# A nanobody on exodeoxyribonuclease III, round by round

Target, exodeoxyribonuclease III from Alphaproteobacteria (possibly one domain of it): MRIATYNVNSIRIRLHCLDQLVQEAKPDVICLQETKVTDDAFPFDHAAELGYPHVAVRGEKSYNGVAILSRHPFEAEERWDWWGQSDSRHLKVQFPDAFELHCFYVPSGGPDPDPEKNPKFAHKLGFLDEMTAWARDAQASGRKIAILGDFNVAPLETDVWNHKKIKRQVGHTPLESEKMATLLDAGGFVDVGRHFVPPEELLFTWWGYRHPQSFQKNYGWRLDHFWVTQPLAAHLQRHQVLSQARAWERPSDHVPVLVDLE

Starting binder, a nanobody: QVQLVESGGGLVQPGGRLRLSCAASGFTGIIFSMQWYRQSPGTERELVAAINMFDGSTDYGDSVKGRFTISRDNAKTTVYLEMNSLKPEDTATYYCSAGLFKDQYWGRGTQVTVSS

Predicted starting complex, target first:
Amino acid sequence: MRIATYNVNSIRIRLHCLDQLVQEAKPDVICLQETKVTDDAFPFDHAAELGYPHVAVRGEKSYNGVAILSRHPFEAEERWDWWGQSDSRHLKVQFPDAFELHCFYVPSGGPDPDPEKNPKFAHKLGFLDEMTAWARDAQASGRKIAILGDFNVAPLETDVWNHKKIKRQVGHTPLESEKMATLLDAGGFVDVGRHFVPPEELLFTWWGYRHPQSFQKNYGWRLDHFWVTQPLAAHLQRHQVLSQARAWERPSDHVPVLVDLE
Amino acid sequence: QVQLVESGGGLVQPGGRLRLSCAASGFTGIIFSMQWYRQSPGTERELVAAINMFDGSTDYGDSVKGRFTISRDNAKTTVYLEMNSLKPEDTATYYCSAGLFKDQYWGRGTQVTVSS
């Protein structure tokens, strides 16, 4: 089973990017973030034409939004609220006799790394803390779980193009990196990207649109993650970043991340 | 409170020049890039120039390459736009913008009018 996570940055604008992902990688499951459409406006017919008849959606107009598109049937579709917010940042499904999958769109955190002055940063930190509390309970269950999506944190020094210059920027602050490490440990998760690619090597998934020549100069960040519990980690086969997606016509600022499970 | 303050706009004849300034203040997050955009009535905002605040790398819209130059003074977090060989088509409101991680802030804009 090949699973893709992709912050598509508006599904209506980037249907052609979805088409090209399917053509180039042929994933069995596609998990989307930043769909930016209500449930009613999601392109179900287009997904079905691409070969994904099983679709879970949670969207709102103009921002946020998550979706799971699958060639395979799934069950137990749930929407969880985090930090007391009903925004469209999480979907859960169960693949029968296989594993539980969670699609996350973690808050970006705003520009100011001071949670007392910036409520968007307080929201991000609290969201991560609630994920950590859930992850401790989930670890105790021994279940096969995958969590994935845009976590909006680059936790390692090599997860950004220049650690020394960026270490105070929201997305790569020491506090955010500590919360990611605490979450990883609390759930007993394997970071699939770093399982296959040593922490000394670059593994970027995002290049800002407005940064001059960011993609050409590789001024990237690793913001898109795919984590699995230990029982599921025994089935890991491959991890791939579809970096060429950043050069597609009218691309997302993120690229798809692919994980193969056996 | 974060602010971007543009100055230096005005009326100029075709072939003339102007220098715009944008001063950034009140940011506690790191400004990754600063940009100039412009907008004429009935059109969408278009990128004019951008500068990387870490290494000074620049990028320009096709219509202004060779005529406009973006530069910076990192000591004040101030960026400039030197506009040479101005054309009537350059008439627009010019907006300063600052990019942090995934957020973008905008100034109020300054008017540039190129007319005989």

The target belongs to a family of DNA repair enzymes. The nanobody sits on a surface built mostly of loops. It offers positive charge (Lys165, Lys217, Arg210), aromatic rings (Trp161, Trp206, Tyr219, Trp221), a proline edge (Pro111, Pro212) and one buried acid, Asp150. The nanobody reaches it with three loops, CDR1, CDR2 and CDR3. Numbering is sequential along each chain.

Nothing here was measured: the structures and the binding outcomes are all computed. Each round tries one or more substitutions on the running best, the strongest design so far by prediction.

1. Where does phenylalanine 101 to alanine stand relative to the running best? Phe101, in CDR3, sits in a target pocket lined by Trp206, Trp221, Leu223, Val170 and Gly171. The variant is predicted to fall far behind, so the start stays the running best. The model no longer places residue 101 with confidence. Alanine is probably too small to fill a space that held an aromatic ring.

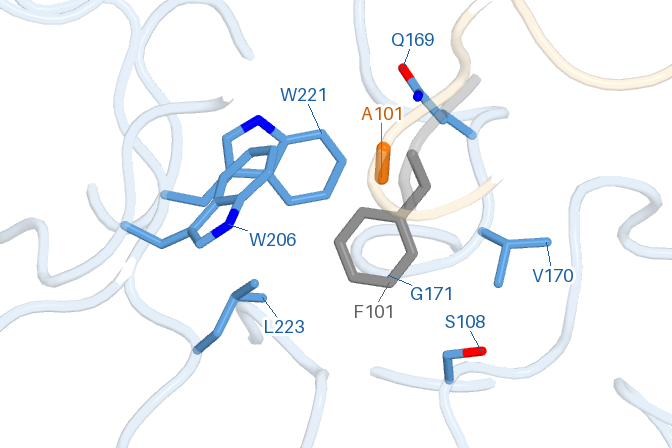
Close-up of phenylalanine 101 to alanine, with the old side chain gray, the new one orange, and target residues including Trp206, Trp221 and Leu223 blue. Here and below, any dashes link polar atoms that lie close in one sampled model; the text goes by what most predictions agree on, which may be fewer bonds.

2. Does glycine 29 to aspartate improve binding? Gly29, in CDR1, only grazes the target's Pro111 and Pro113. No, the predicted effect is roughly neutral, and the running best is unchanged. Asp29 does lie against the target's Arg168 and Gln169 and hydrogen-bonds to the backbone of Gln169. Perhaps the cost of stripping water from a charged group cancels what these contacts add.

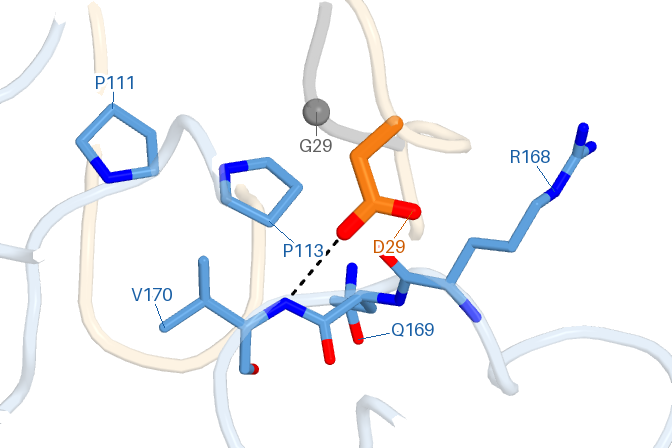
Close-up of glycine 29 to aspartate beside the target's Pro111, Pro113, Arg168, Gln169 and Val170.

3. What does aspartate 55 to tyrosine do to the interaction? Asp55, in CDR2, touches and hydrogen-bonds to the target's Tyr219. The substitution is predicted to loosen the interaction severely, and it is dropped. Tyr55 still touches Tyr219, and adds Trp161 and a hydrogen bond to Asn162. What is missing is the small, negative side chain near the target's Lys217, which may be the reason.

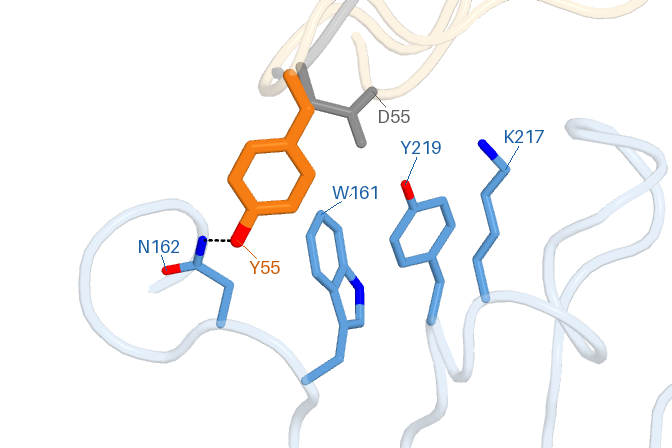
Close-up of aspartate 55 to tyrosine, with the target's Trp161, Asn162, Lys217 and Tyr219.

4. Is the pair isoleucine 30 to phenylalanine and aspartate 103 to glycine an upgrade? Ile30, in CDR1, skims the target's Lys165 and Gln169; Asp103, in CDR3, rests against Gly110 and Pro111. By prediction it is more of a sidegrade, and the running best stands. Phe30 now lies against Lys165, while Gly103 has little more than a brush with Arg210. A gain at one position may be offsetting a loss at the other, but the pair cannot show it.

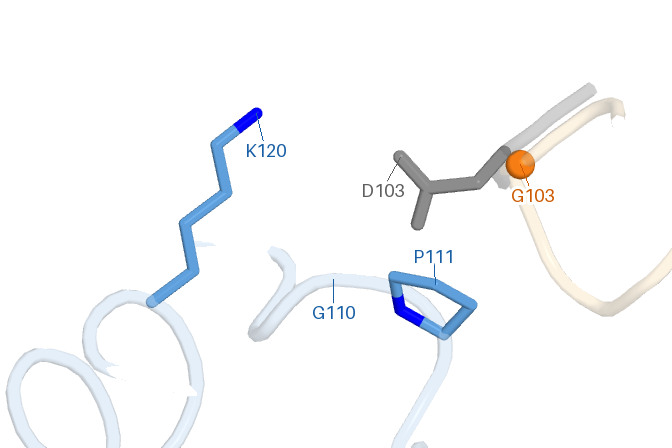
Close-up of aspartate 103 to glycine, with the target's Gly110, Pro111 and Lys120.

5. What are isoleucine 51 to valine and aspartate 55 to alanine, made together, likely to do to binding? Both are in CDR2. Ile51 hardly meets the target's Pro212, while Asp55 holds its hydrogen bond to Tyr219. They likely diminish it, the model says, and the running best stays. Val51 has no lasting contact and Ala55 only skims Tyr219. Alanine cannot replace aspartate's charge or its hydrogen bond, a plausible cause.

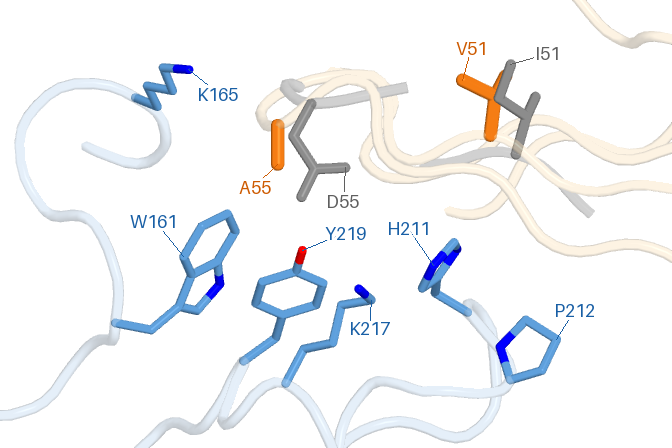
Close-up of aspartate 55 to alanine and isoleucine 51 to valine, with target residues including Pro212, Lys217 and Tyr219.

6. True or false: with aspartate 55 to tyrosine and tyrosine 105 to alanine, the variant and the running best bind about equally? Asp55 bonds to the target's Tyr219, and Tyr105, in CDR3, lies against Pro111. False; the variant is predicted to bind far worse and is set aside. The model gives no trustworthy placement for either new residue, so contacts cannot explain the drop. Tyrosine 55 had already done badly alone, so the share due to Ala105 is unclear.

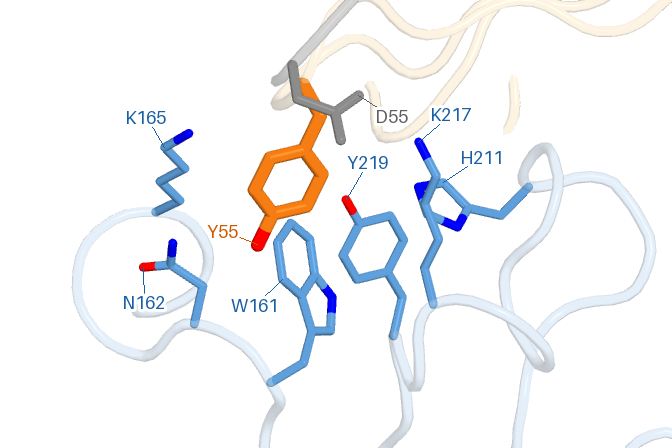
Close-up of aspartate 55 to tyrosine, the variant laid onto the earlier design's pose, with target residues including Trp161, Asn162, Lys217 and Tyr219.

7. Where does the variant with aspartate 55 to glutamate and leucine 100 to lysine stand? Asp55 makes its usual contacts with the target's Tyr219; Leu100, in CDR3, rests against Pro111. It is predicted to be behind the running best, which is kept. Glu55 keeps both the touch and the hydrogen bond to Tyr219. Lys100 swaps greasy contact for a hydrogen bond to the backbone of Pro111, and that loss of nonpolar surface may count, though the pair leaves it open.

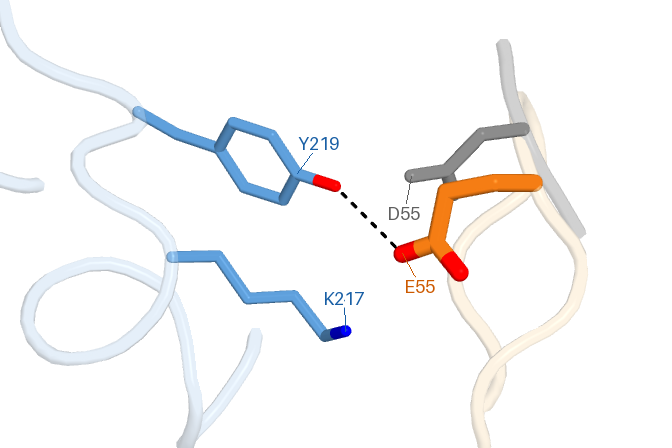
Close-up of aspartate 55 to glutamate, with the target's Lys217 and Tyr219.

8. Do serine 33 to arginine and aspartate 103 to asparagine together improve binding? Ser33, in CDR1, lightly meets the target's Arg210 and Pro212; Asp103 rests against Gly110 and Pro111. No, the prediction is much worse binding, and the running best holds. Neither new side chain is placed reliably. One likely problem is a long, positive arginine brought close to the target's own Arg210.

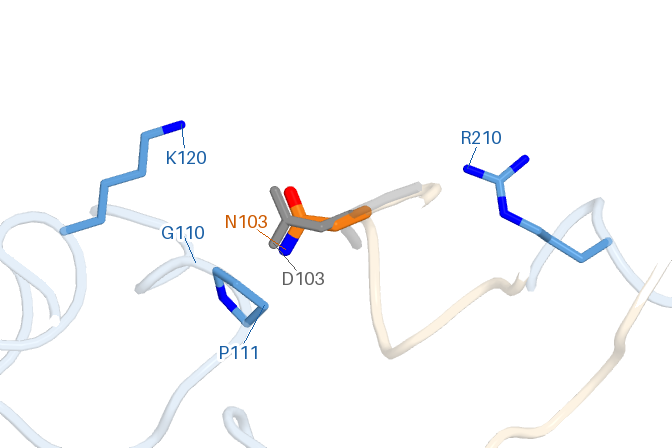
Close-up of aspartate 103 to asparagine, with the target's Gly110, Pro111, Lys120 and Arg210.

9. What do alanine 50 to tyrosine and aspartate 103 to isoleucine do to the interaction? Ala50, in CDR2, sits against the target's Pro212, and Asp103 against Gly110 and Pro111. They are expected to loosen it greatly, so neither is kept. Again the new residues have no dependable position. Tyrosine is far bulkier than alanine and may not fit where Ala50 meets the target.

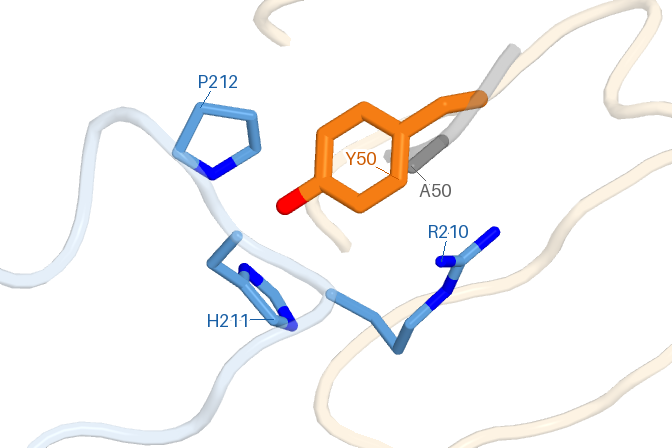
Close-up of alanine 50 to tyrosine, with the target's Arg210, His211 and Pro212.

10. Is the combination of glycine 29 to valine and asparagine 52 to phenylalanine an upgrade? Gly29 grazes the target's Pro111 and Pro113; Asn52, in CDR2, lies against His211. No, it is modelled as a sidegrade, and the running best remains. Val29 settles on Pro113, and Phe52 spreads over Trp161, His211 and Tyr219. The added contact does not show up as a gain, and the contacts do not say why.

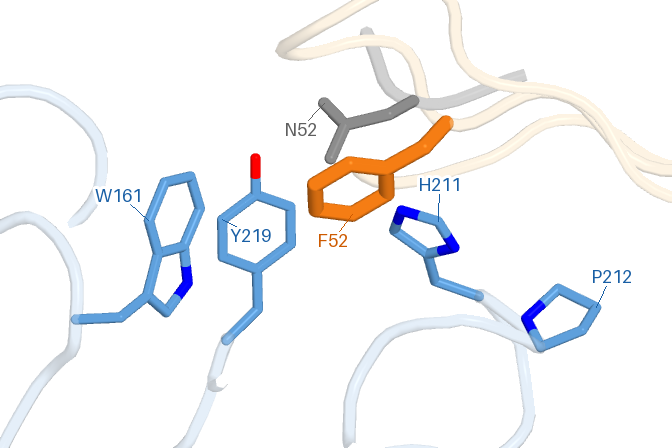
Close-up of asparagine 52 to phenylalanine, with the target's Trp161, His211, Pro212 and Tyr219.

11. What are glycine 29 to valine and glycine 99 to glutamate likely to do to binding? Gly29 grazes the same two prolines, and Gly99, in CDR3, has no lasting contact with the target. They likely enhance it, by prediction, and both carry forward in a new running best. Val29 touches the target's Pro113 and Gln169. Glu99 forms a salt bridge with Arg210 and hydrogen-bonds to the backbone of His211. Opposite charges meeting is the likeliest help, though the two edits were not separated.

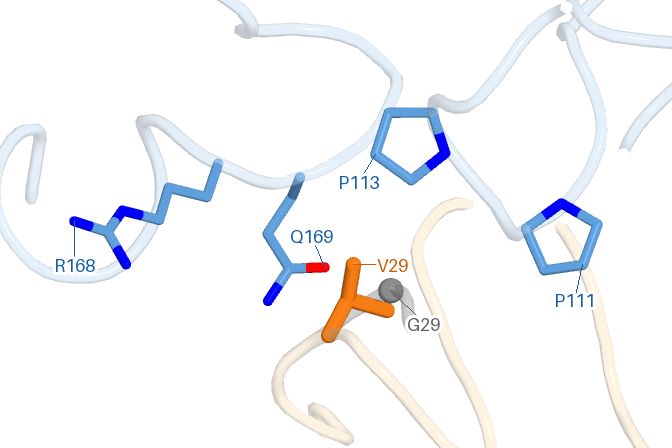
Close-up of glycine 29 to valine, with the target's Pro111, Pro113, Arg168 and Gln169.

12. True or false: isoleucine 30 to phenylalanine, now alone, leaves binding about equal? In this running best, the backbone of Ile30 hydrogen-bonds to the target's Gln169. False; the variant is predicted to bind better, and it becomes the running best. The backbone bond survives. Nearby, Phe32 gains Trp161 and Ile166, and Val29 gains Arg168. A larger aromatic side chain may help CDR1 settle on the surface.

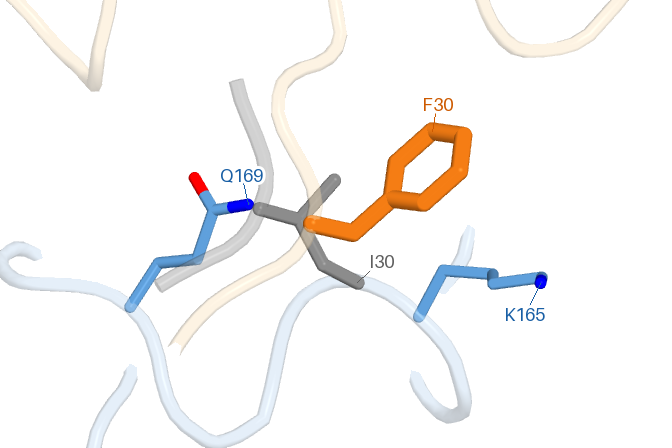
Close-up of isoleucine 30 to phenylalanine, with the target's Lys165 and Gln169.

13. Where does glutamine 104 to leucine stand? Gln104, in CDR3, touches and hydrogen-bonds to the target's Arg210. It comes out level with the running best in the computed ranking, and is not adopted. Leu104 loses the hydrogen bond but still lies against Arg210. Retained nonpolar contact may make up for the lost polar one.

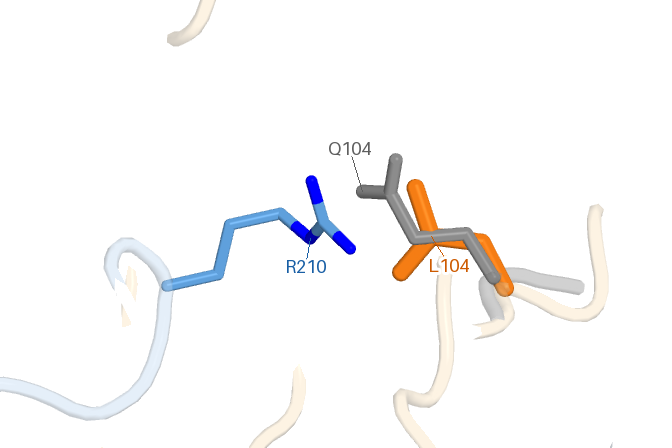
Close-up of glutamine 104 to leucine, with the target's Arg210.

14. Do serine 57 to aspartate and glutamine 104 to histidine improve binding? Ser57, in CDR2, hydrogen-bonds to the target's Lys217, and Gln104 bonds to Arg210. No, the pair is predicted to make binding worse, and the running best stays. Asp57 gains a salt bridge with Lys217 and a hydrogen bond to Tyr219, and His104 keeps its contacts with Arg210. Elsewhere, however, Glu99 loses its salt bridge with Arg210, which may outweigh the new one.

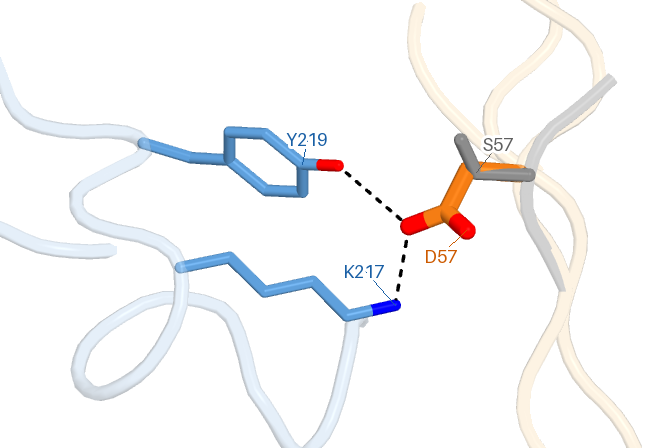
Close-up of serine 57 to aspartate, the old binder laid onto the new pose, with the target's Lys217 and Tyr219.

15. What do asparagine 52 to serine and threonine 58 to lysine do to the interaction? Both are in CDR2. Asn52 touches and hydrogen-bonds to the target's His211, while Thr58 just reaches Pro212 and Gln213. They are predicted to tighten it, and both go into a new running best. Ser52 keeps the hydrogen bond, and Lys58 still only skims Pro212. Phe32 gains His211 and Phe54 gains Tyr219, but the contacts do not settle which edit helps.

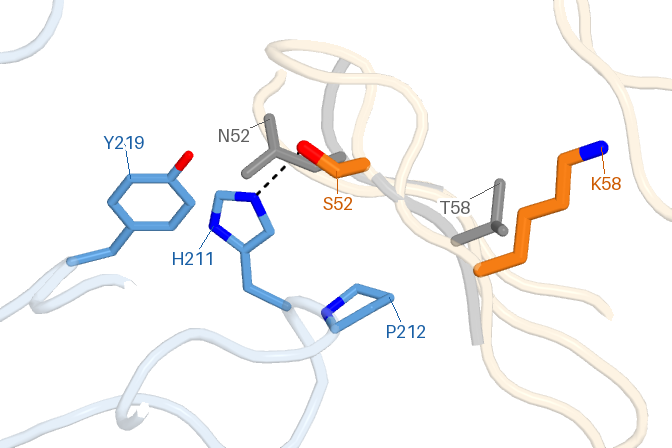
Close-up of asparagine 52 to serine and threonine 58 to lysine, with the target's His211, Pro212 and Tyr219.

16. Is phenylalanine 32 to arginine with tyrosine 105 to proline an upgrade? Phe32, in CDR1, touches the target's Trp161, Lys165, Ile166, Gln169 and His211; Tyr105 lies against Pro111. No, a downgrade by prediction, and the running best is kept. Arg32 retains only Gln169, Pro105 has no stable contact, and the Glu99 to Arg210 salt bridge disappears. Swapping an aromatic ring for a positive charge near Lys165 is a plausible fault.

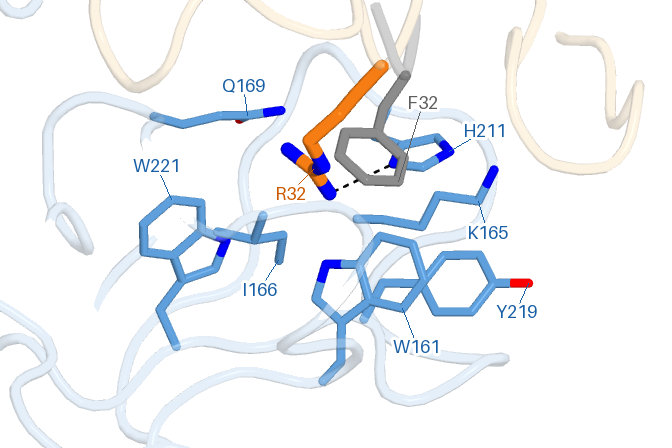
Close-up of phenylalanine 32 to arginine, with target residues including Trp161, Lys165, Ile166, Gln169 and His211.

17. What are phenylalanine 32 to isoleucine and serine 52 to methionine likely to do to binding? Phe32 has the same five target neighbours, and Ser52 hydrogen-bonds to His211. They likely diminish it, and the predicted drop is large, so the running best stands. Ile32 keeps only Gln169, although Met52 reaches Trp161, His211 and Tyr219. Ser33 and Gln35 also lose their hydrogen bonds to the backbone of Arg210. Isoleucine lacks the flat aromatic face of phenylalanine, which may matter beside Trp161.

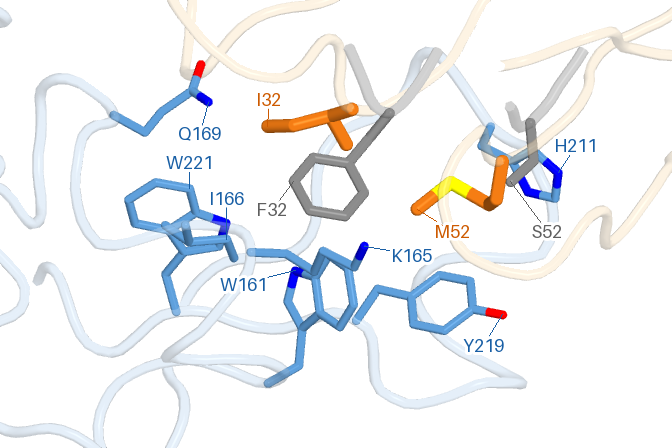
Close-up of phenylalanine 32 to isoleucine and serine 52 to methionine, with target residues including Trp161, Lys165, Gln169, His211 and Tyr219.

The overall best is therefore the design from round 15, carrying valine 29, phenylalanine 30, serine 52, lysine 58 and glutamate 99. It is predicted to bind far better than the start, with a confidently modelled interface.

Final binder: QVQLVESGGGLVQPGGRLRLSCAASGFTVFIFSMQWYRQSPGTERELVAAISMFDGSKDYGDSVKGRFTISRDNAKTTVYLEMNSLKPEDTATYYCSAELFKDQYWGRGTQVTVSS

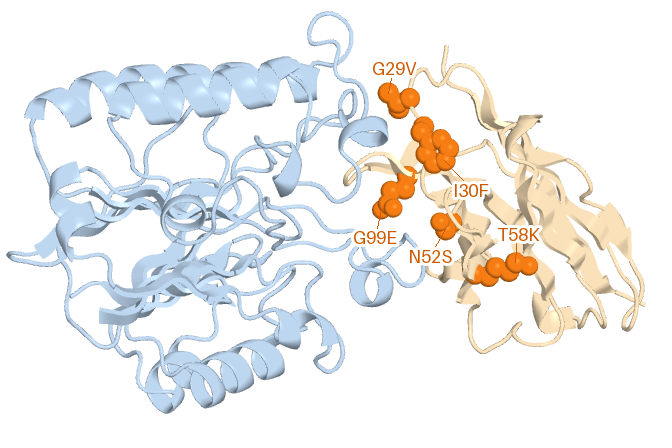
The whole final complex, target pale blue and binder pale orange, with the side chains that differ from the start shown as orange spheres.

What does this target want from a binder? The predictions favor a large aromatic side chain at position 101, in the pocket around the target's Trp206 and Trp221; cutting it to alanine, alone, was very costly. They favor aspartate at 55, near Lys217 and Tyr219. Tyrosine failed there on its own, while alanine and glutamate fell only alongside other edits.

In CDR1, they favor phenylalanine at 30, which helped alone in the later background, and at 32, where arginine and isoleucine both lost ground, each with a partner. Glutamate at 99 suits the target's positive Arg210, though its gain came together with valine 29.

At 52, a small polar serine is favored, with lysine 58 sharing the credit; larger nonpolar groups there touched more of the target without a predicted gain. Position 104 looks tolerant, since leucine matched glutamine. Lys102, paired with the target's Asp150, was never varied, so its importance is untested.

What to avoid is bulk at 33 and 50, where the binder runs close to Arg210 and Pro212, and added positive charge near Arg210 or Lys165. Those warnings are tentative, because each such substitution was tried with another. The broader lesson is that more contacts did not reliably mean better predicted binding: shape and charge had to suit the spot, and existing contacts had to survive.